The target was a PRC-barrel domain-containing protein.

Target sequence: MVSMLAEITELYDTKVYSDKGILIGAVKDIILDTDEQSIYGLYIENTNQDLVEGGSAISIPFRWIKAVGEIILLKKFPQKVKVPQTKDEI

Starting nanobody (VHH) sequence, numbered sequentially: DVQLVESGGGLVQAGGSLRLSCAASGFTFSANSMYWGRQAPGKGREWVSDINWLGTIKYYASSVKGRFTISRDNAKNTLYLQMNNLKPEDTALYYCVKKIPVILSTDYVWGQGTQVTVSS

Structure prediction before any mutation:
Amino acid sequence: MVSMLAEITELYDTKVYSDKGILIGAVKDIILDTDEQSIYGLYIENTNQDLVEGGSAISIPFRWIKAVGEIILLKKFPQKVKVPQTKDEI
Amino acid sequence: DVQLVESGGGLVQAGGSLRLSCAASGFTFSANSMYWGRQAPGKGREWVSDINWLGTIKYYASSVKGRFTISRDNAKNTLYLQMNNLKPEDTALYYCVKKIPVILSTDYVWGQGTQVTVSS
């Protein structure tokens, strides 16, 4: 196993799959945690409506990532995500 | 507390230009992607443009592509929207927006907005 470093520009538009191999969506943005000086996670828009209610945008913590390559594979993801309806979306 | 204060709106004739500014405070501006949204009279809120924290990746709604340019000055904590060749359809309240990450969700902070009115 060689270095696990990755360039942020290579992560944009990378397909993200659940732990069951189901497409969730593509990376729209990388979320930084400035207090920890680290990457918090991935931001995904236009998500798979079979997994995320309404195809809503979601954030995924970096610690849920199992592997990064041509695609991103997660260690876990709920069978169905319900998004709270309390805020306007862009 | 996060504060987003837009300015630079006004009344302009079709074909004209305006430059919007958003002064940001209460968070690390240079570590956050930023968004412009708008709301036309009687319509829902609409995404206009967004820019990553470095200013290197920019996206635009199809209705404004080629006419609007998003930019940022991280040293001044300021987001900009240069609007050229304005059309009456661009009449709206324009908002500066910050995403708030929530696991398996998302939330947003919206500014007060600045009015842009384009007369025909």

All structures and binding effects described here were computed, and would need to be confirmed by experiment.

## Trial 1: L104W

The CDR3 substitution L104W was predicted to impair binding relative to the starting design, which served as the reference. The binder's L104 had nestled among target W64, F77, P78 and V81, with a backbone hydrogen bond to S59. The variant could not be placed reliably on the target, possibly because tryptophan was too bulky for this hydrophobic pocket.

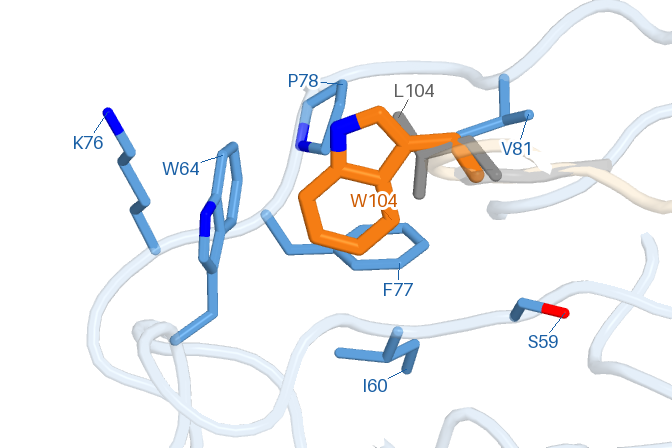
L104W near target S59, W64, F77, P78 and V81, with the old side chain in gray, the new one in orange and target residues in blue. These views use one predicted model apiece and draw its polar contacts as dashes; the discussion ignores those that don't recur across predictions.

## Trial 2: T106M

T106M, also in CDR3, ranked worse than the reference. Threonine had rested against target Y43 and A57, whereas methionine gave no dependable binding geometry. A long, flexible side chain may have fitted this spot less well than a short, branched one.

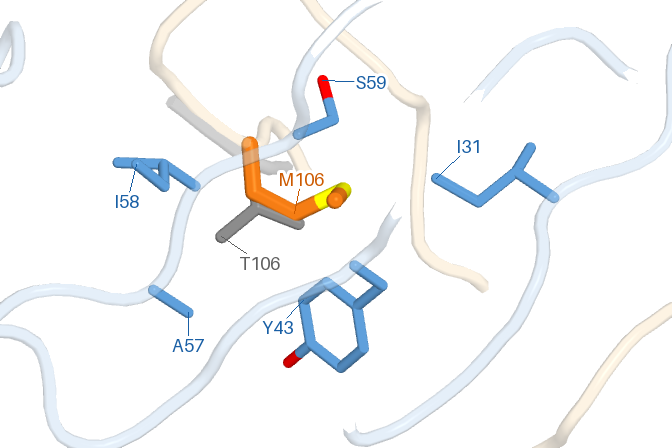
T106M beside target I31, Y43, A57 and S59.

## Trial 3: A31N

In CDR1, A31N was predicted to be deleterious. The alanine had only grazed target L32 and T34, and the position of the asparagine variant on the target was uncertain. Such marginal contacts did not explain the result.

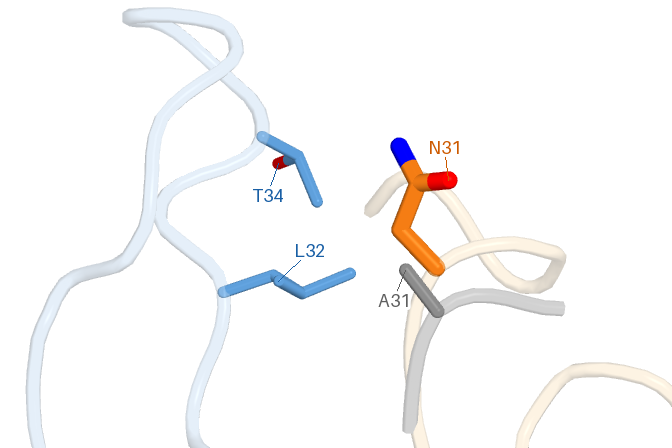
A31N next to target L32 and T34.

## Trial 4: L104F

The L104F variant was expected to be a weaker binder than the reference. Phenylalanine preserved the hydrophobic character of the CDR3 side chain facing target W64, F77, P78 and V81, yet no convincing complex emerged. Together with L104W, this suggested that hydrophobicity alone was insufficient, and that the pocket suited the shape of leucine better than a flat, rigid ring.

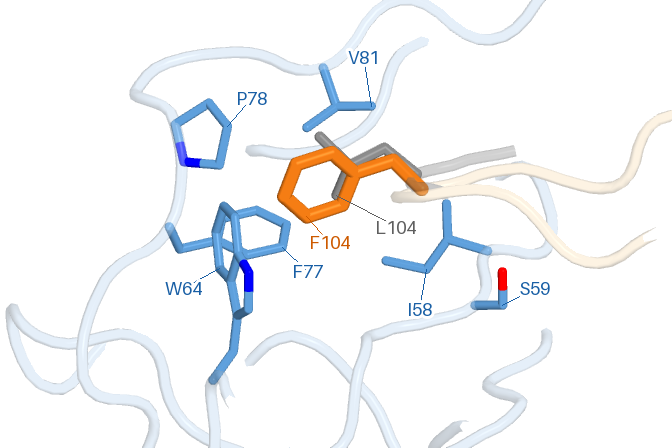
L104F among target S59, W64, F77, P78 and V81.

## Trial 5: S33K

S33K, in CDR1, was inferior by the score. The small serine had formed a hydrogen bond with target D29, while the lysine variant had no well-defined placement. Lysine could in principle pair with aspartate, but it probably lacked room here, and its charge may have been unwelcome near target K28 and the binder's own K99.

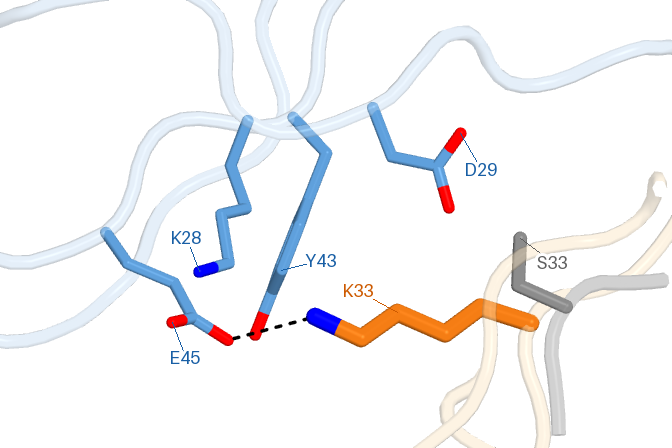
S33K with target K28, D29, Y43 and E45.

## Trial 6: P101Q

The CDR3 variant P101Q ranked worse than the reference. Proline had lain against target I31, and no trustworthy contacts could be assigned to glutamine. The substitution exchanged a compact, nonpolar ring for a flexible, polar side chain, so it may have cost both hydrophobic packing and a restraint on the loop.

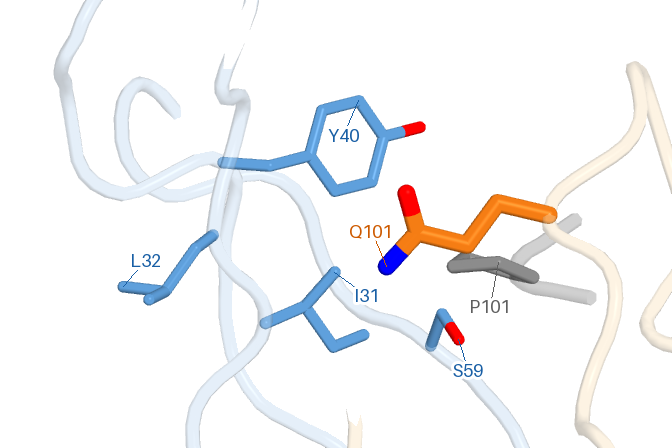
P101Q overlaid on the reference pose, near target I31, L32, Y40 and S59.

## Trial 7: I103Y

Introducing I103Y into CDR3 was predicted to impair binding. The isoleucine had made nonpolar contact with target P61 and W64, but with tyrosine the arrangement of the complex was doubtful. The longer aromatic side chain and its hydroxyl were perhaps difficult to accommodate against this patch.

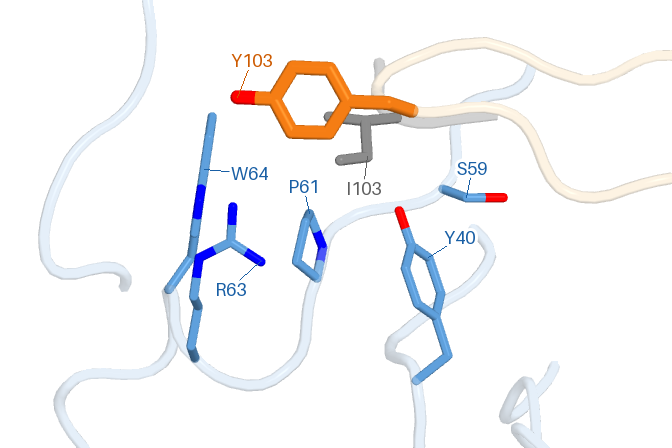
I103Y alongside target Y40, P61, R63 and W64.

## Trial 8: T106D

With T106D, the nanobody was expected to be a weaker binder. In place of the CDR3 threonine's contact with target Y43 and A57, there was no reliable interface to inspect. Aspartate is close to threonine in size, so the likelier problem was the cost of stripping water from a charge against a largely nonpolar surface.

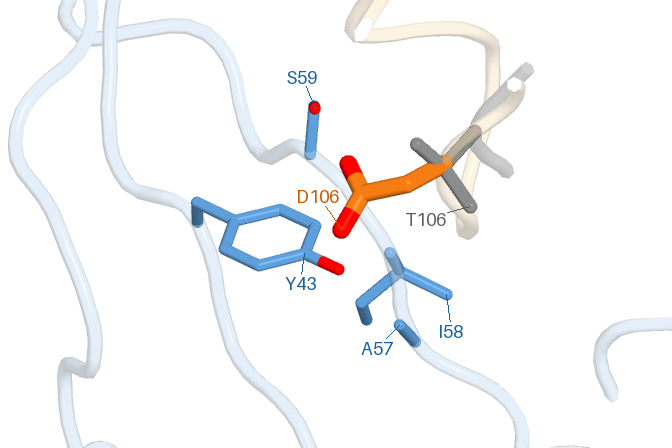
T106D superimposed on the reference pose, with target Y43, A57, I58 and S59.

## Trial 9: Y35M, N52H and T106D

The combination of Y35M in CDR1, N52H in CDR2 and T106D in CDR3 was predicted to be deleterious. In the reference, binder Y35 leaned on target I90, binder N52 brushed target Y12, and binder T106 met target Y43 and A57. The variant's binding mode was unresolved. T106D had already ranked worse alone and could have accounted for the outcome, leaving the effects of the other substitutions unknown.

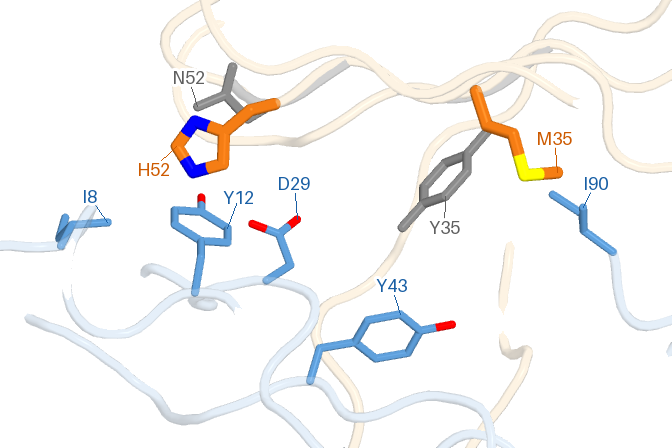
Y35M and N52H laid onto the reference pose, near target Y12, D29, Y43 and I90.

## Trial 10: K99G

By the score, the CDR3 substitution K99G was inferior to the reference. The lysine had formed a salt bridge with target D29 and lain against target Y43. Glycine had no side chain to supply either interaction, and the variant lacked a credible fit. Losing the charge pair and loosening the loop were both plausible causes.

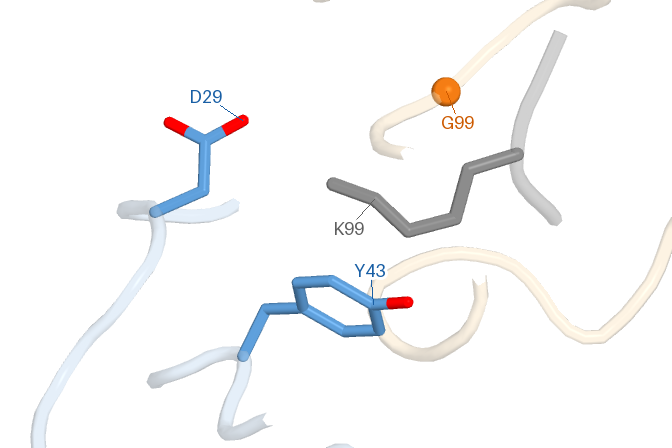
K99G overlaid on the reference pose, beside target D29 and Y43.

## Trial 11: S33Y, I103M and L104I

Together, S33Y in CDR1 and I103M and L104I in CDR3 ranked worse. The original serine had hydrogen-bonded to target D29, the isoleucine had covered target P61 and W64, and the leucine had occupied the neighbouring pocket. None of the replacements could be located with confidence. Tyrosine may have crowded the serine's site, or altered branching may have spoiled the CDR3 fit, but the trial did not separate these possibilities.

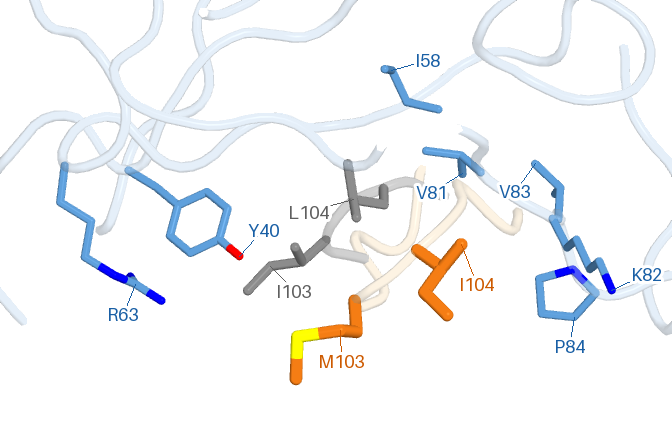
L104I and I103M placed on the reference pose, with target Y40, I58, R63, V81 and P84.

## Trial 12: I57L, Y59E and V102N

A variant carrying I57L and Y59E in CDR2 and V102N in CDR3 was expected to be a weaker binder, so the starting design remained the reference. Binder I57 and Y59 had rested on target Y12 and K28, respectively, while binder V102 had only skimmed target S59. Glutamate might have paired with that lysine, but the modelled complex was too uncertain to show it. Lost aromatic packing was one possible cost, though no single substitution could be blamed.

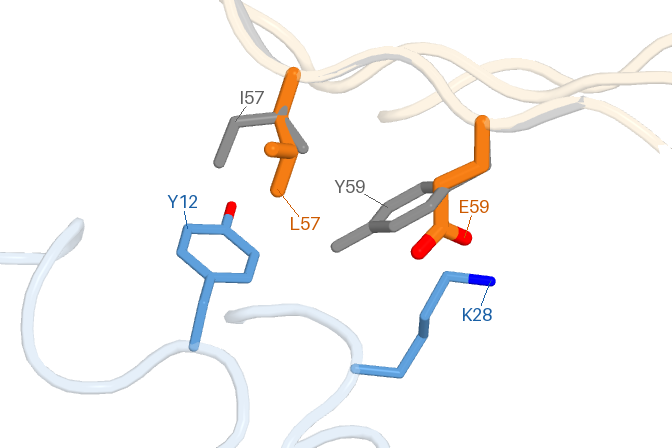
Y59E and I57L superimposed on the reference pose, next to target Y12 and K28.

## Trial 13: I57R

The CDR2 substitution I57R was predicted to improve binding greatly, and the variant became the reference. Isoleucine had simply sat against target Y12. Arginine retained that contact and added a salt bridge to the adjacent D13, on a target strand.

Arginine probably suited the site because its hydrocarbon stem could lie along an aromatic ring while its charged tip reached the carboxylate. The predicted gain came despite the loss of a hydrogen bond elsewhere, between binder Y108 and target Y43.

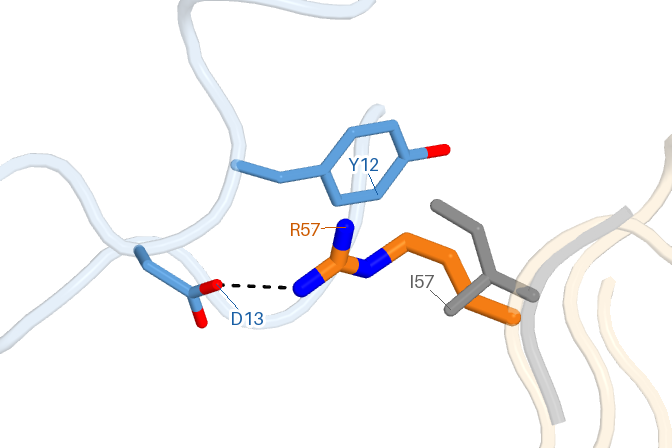
I57R beside target Y12 and D13.

## Trial 14: W53F

W53F, in CDR2, ranked better than the reference and was carried forward with I57R. Tryptophan had contacted target L32, whereas phenylalanine engaged both L32 and the helical residue I8. The smaller, wholly nonpolar ring may have settled more closely into this aliphatic patch, so a reduction in size did not have to mean less packing.

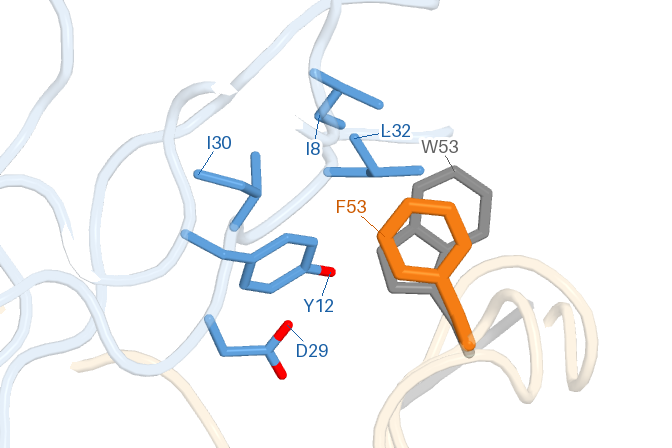
W53F near target I8, Y12, I30 and L32.

## Trial 15: A31N, V102Y and T106V

Combining A31N in CDR1 with V102Y and T106V in CDR3 was predicted to be beneficial, and all three entered the reference. N31 kept the contact that alanine by then made with target L32, and added a hydrogen bond to the backbone of target D33. Where V102 had scarcely reached target S59, Y102 lay against target K87 and D88. T106 had touched target Y43 in the preceding reference, and the similarly shaped but nonpolar valine met both Y43 and A57.

The nanobody also shifted on the target. Its I103 gained packing and a backbone hydrogen bond with target D88, and its K99 gained packing against target D29. Binder T28, W47 and P101 lost their packing against target T34, I90 and Y40, respectively.

No individual substitution could be credited. A31N had ranked worse alone in the starting design, so either its effect depended on context or its companions outweighed it.

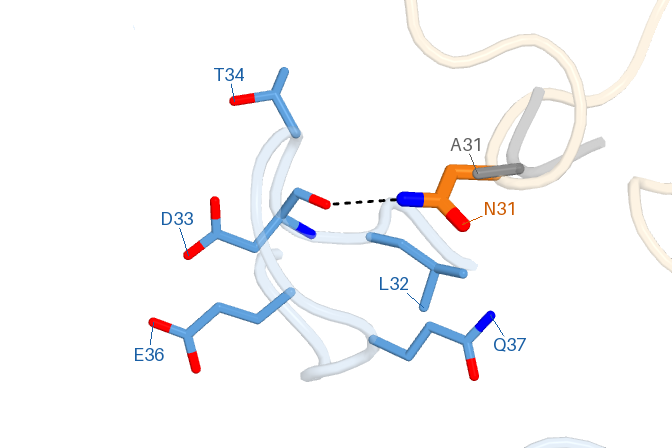
A31N with target L32, D33, T34, E36 and Q37.

## Trial 16: P101G

The CDR3 variant P101G was far inferior by the score and was not retained. In the reference, proline had contacted target I31 and I90, while the glycine variant could not be positioned reliably. As with P101Q, the result suggested that the ring mattered for its nonpolar surface, its hold on the loop's conformation, or both.

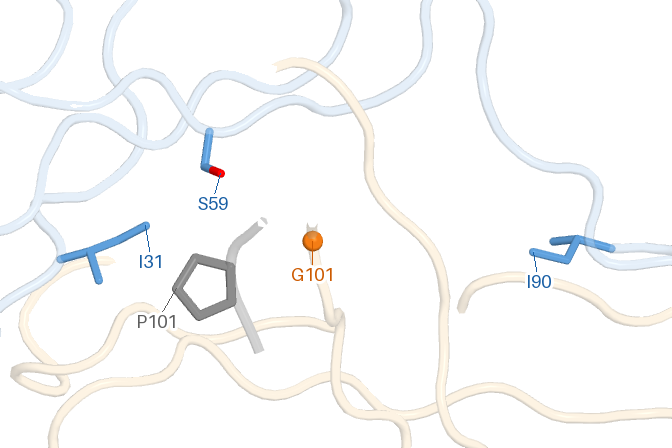
P101G near target I31, S59 and I90.

## Final design and interface preferences

The best design carried A31N, W53F, I57R, V102Y and T106V. It ranked far better than the starting design, and its interface was predicted with confidence.

Final sequence: DVQLVESGGGLVQAGGSLRLSCAASGFTFSNNSMYWGRQAPGKGREWVSDINFLGTRKYYASSVKGRFTISRDNAKNTLYLQMNNLKPEDTALYYCVKKIPYILSVDYVWGQGTQVTVSS

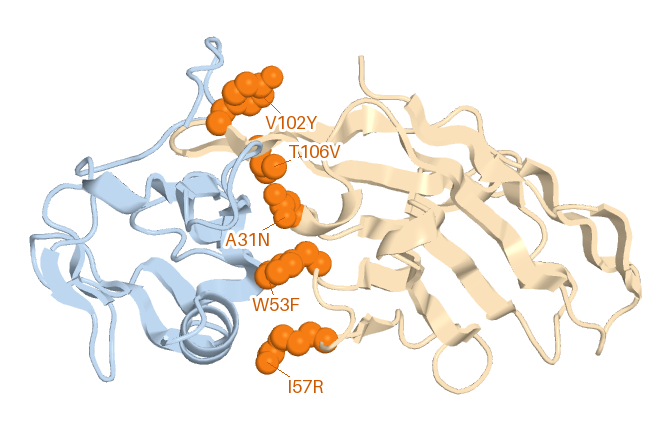
The whole final complex, with the target in pale blue, the binder in pale orange and side chains that differ from the start as orange spheres.

The predictions favored a closely fitted, largely hydrophobic CDR3. This meant proline at 101 against target I31 and I90, isoleucine at 103 against target P61 and W64, and leucine at 104 in the pocket of target W64, F77, P78 and V81. Position 106 suited a small, branched, uncharged residue facing target Y43 and A57. Backbone hydrogen bonds tied binder L104 and S105 to target S59, and binder I103 to target D88. In CDR2, phenylalanine was preferred to tryptophan at 53, where it finally met target L5, I8 and L32.

Around these patches, the predictions favored complementary polar groups: arginine at 57 for target Y12 and D13, and lysine at 99 and a small hydrogen-bonding serine at 33 for target D29. Binder D50 and D107 also paired with target K28 and K87, although neither was varied. Binder N31, Y102 and V106 were supported only as a set.

The changes to avoid, on these predictions, were aromatic rings at 103 or 104, a long or charged side chain at 106, lysine at 33, and removal of either the K99 side chain or the P101 ring.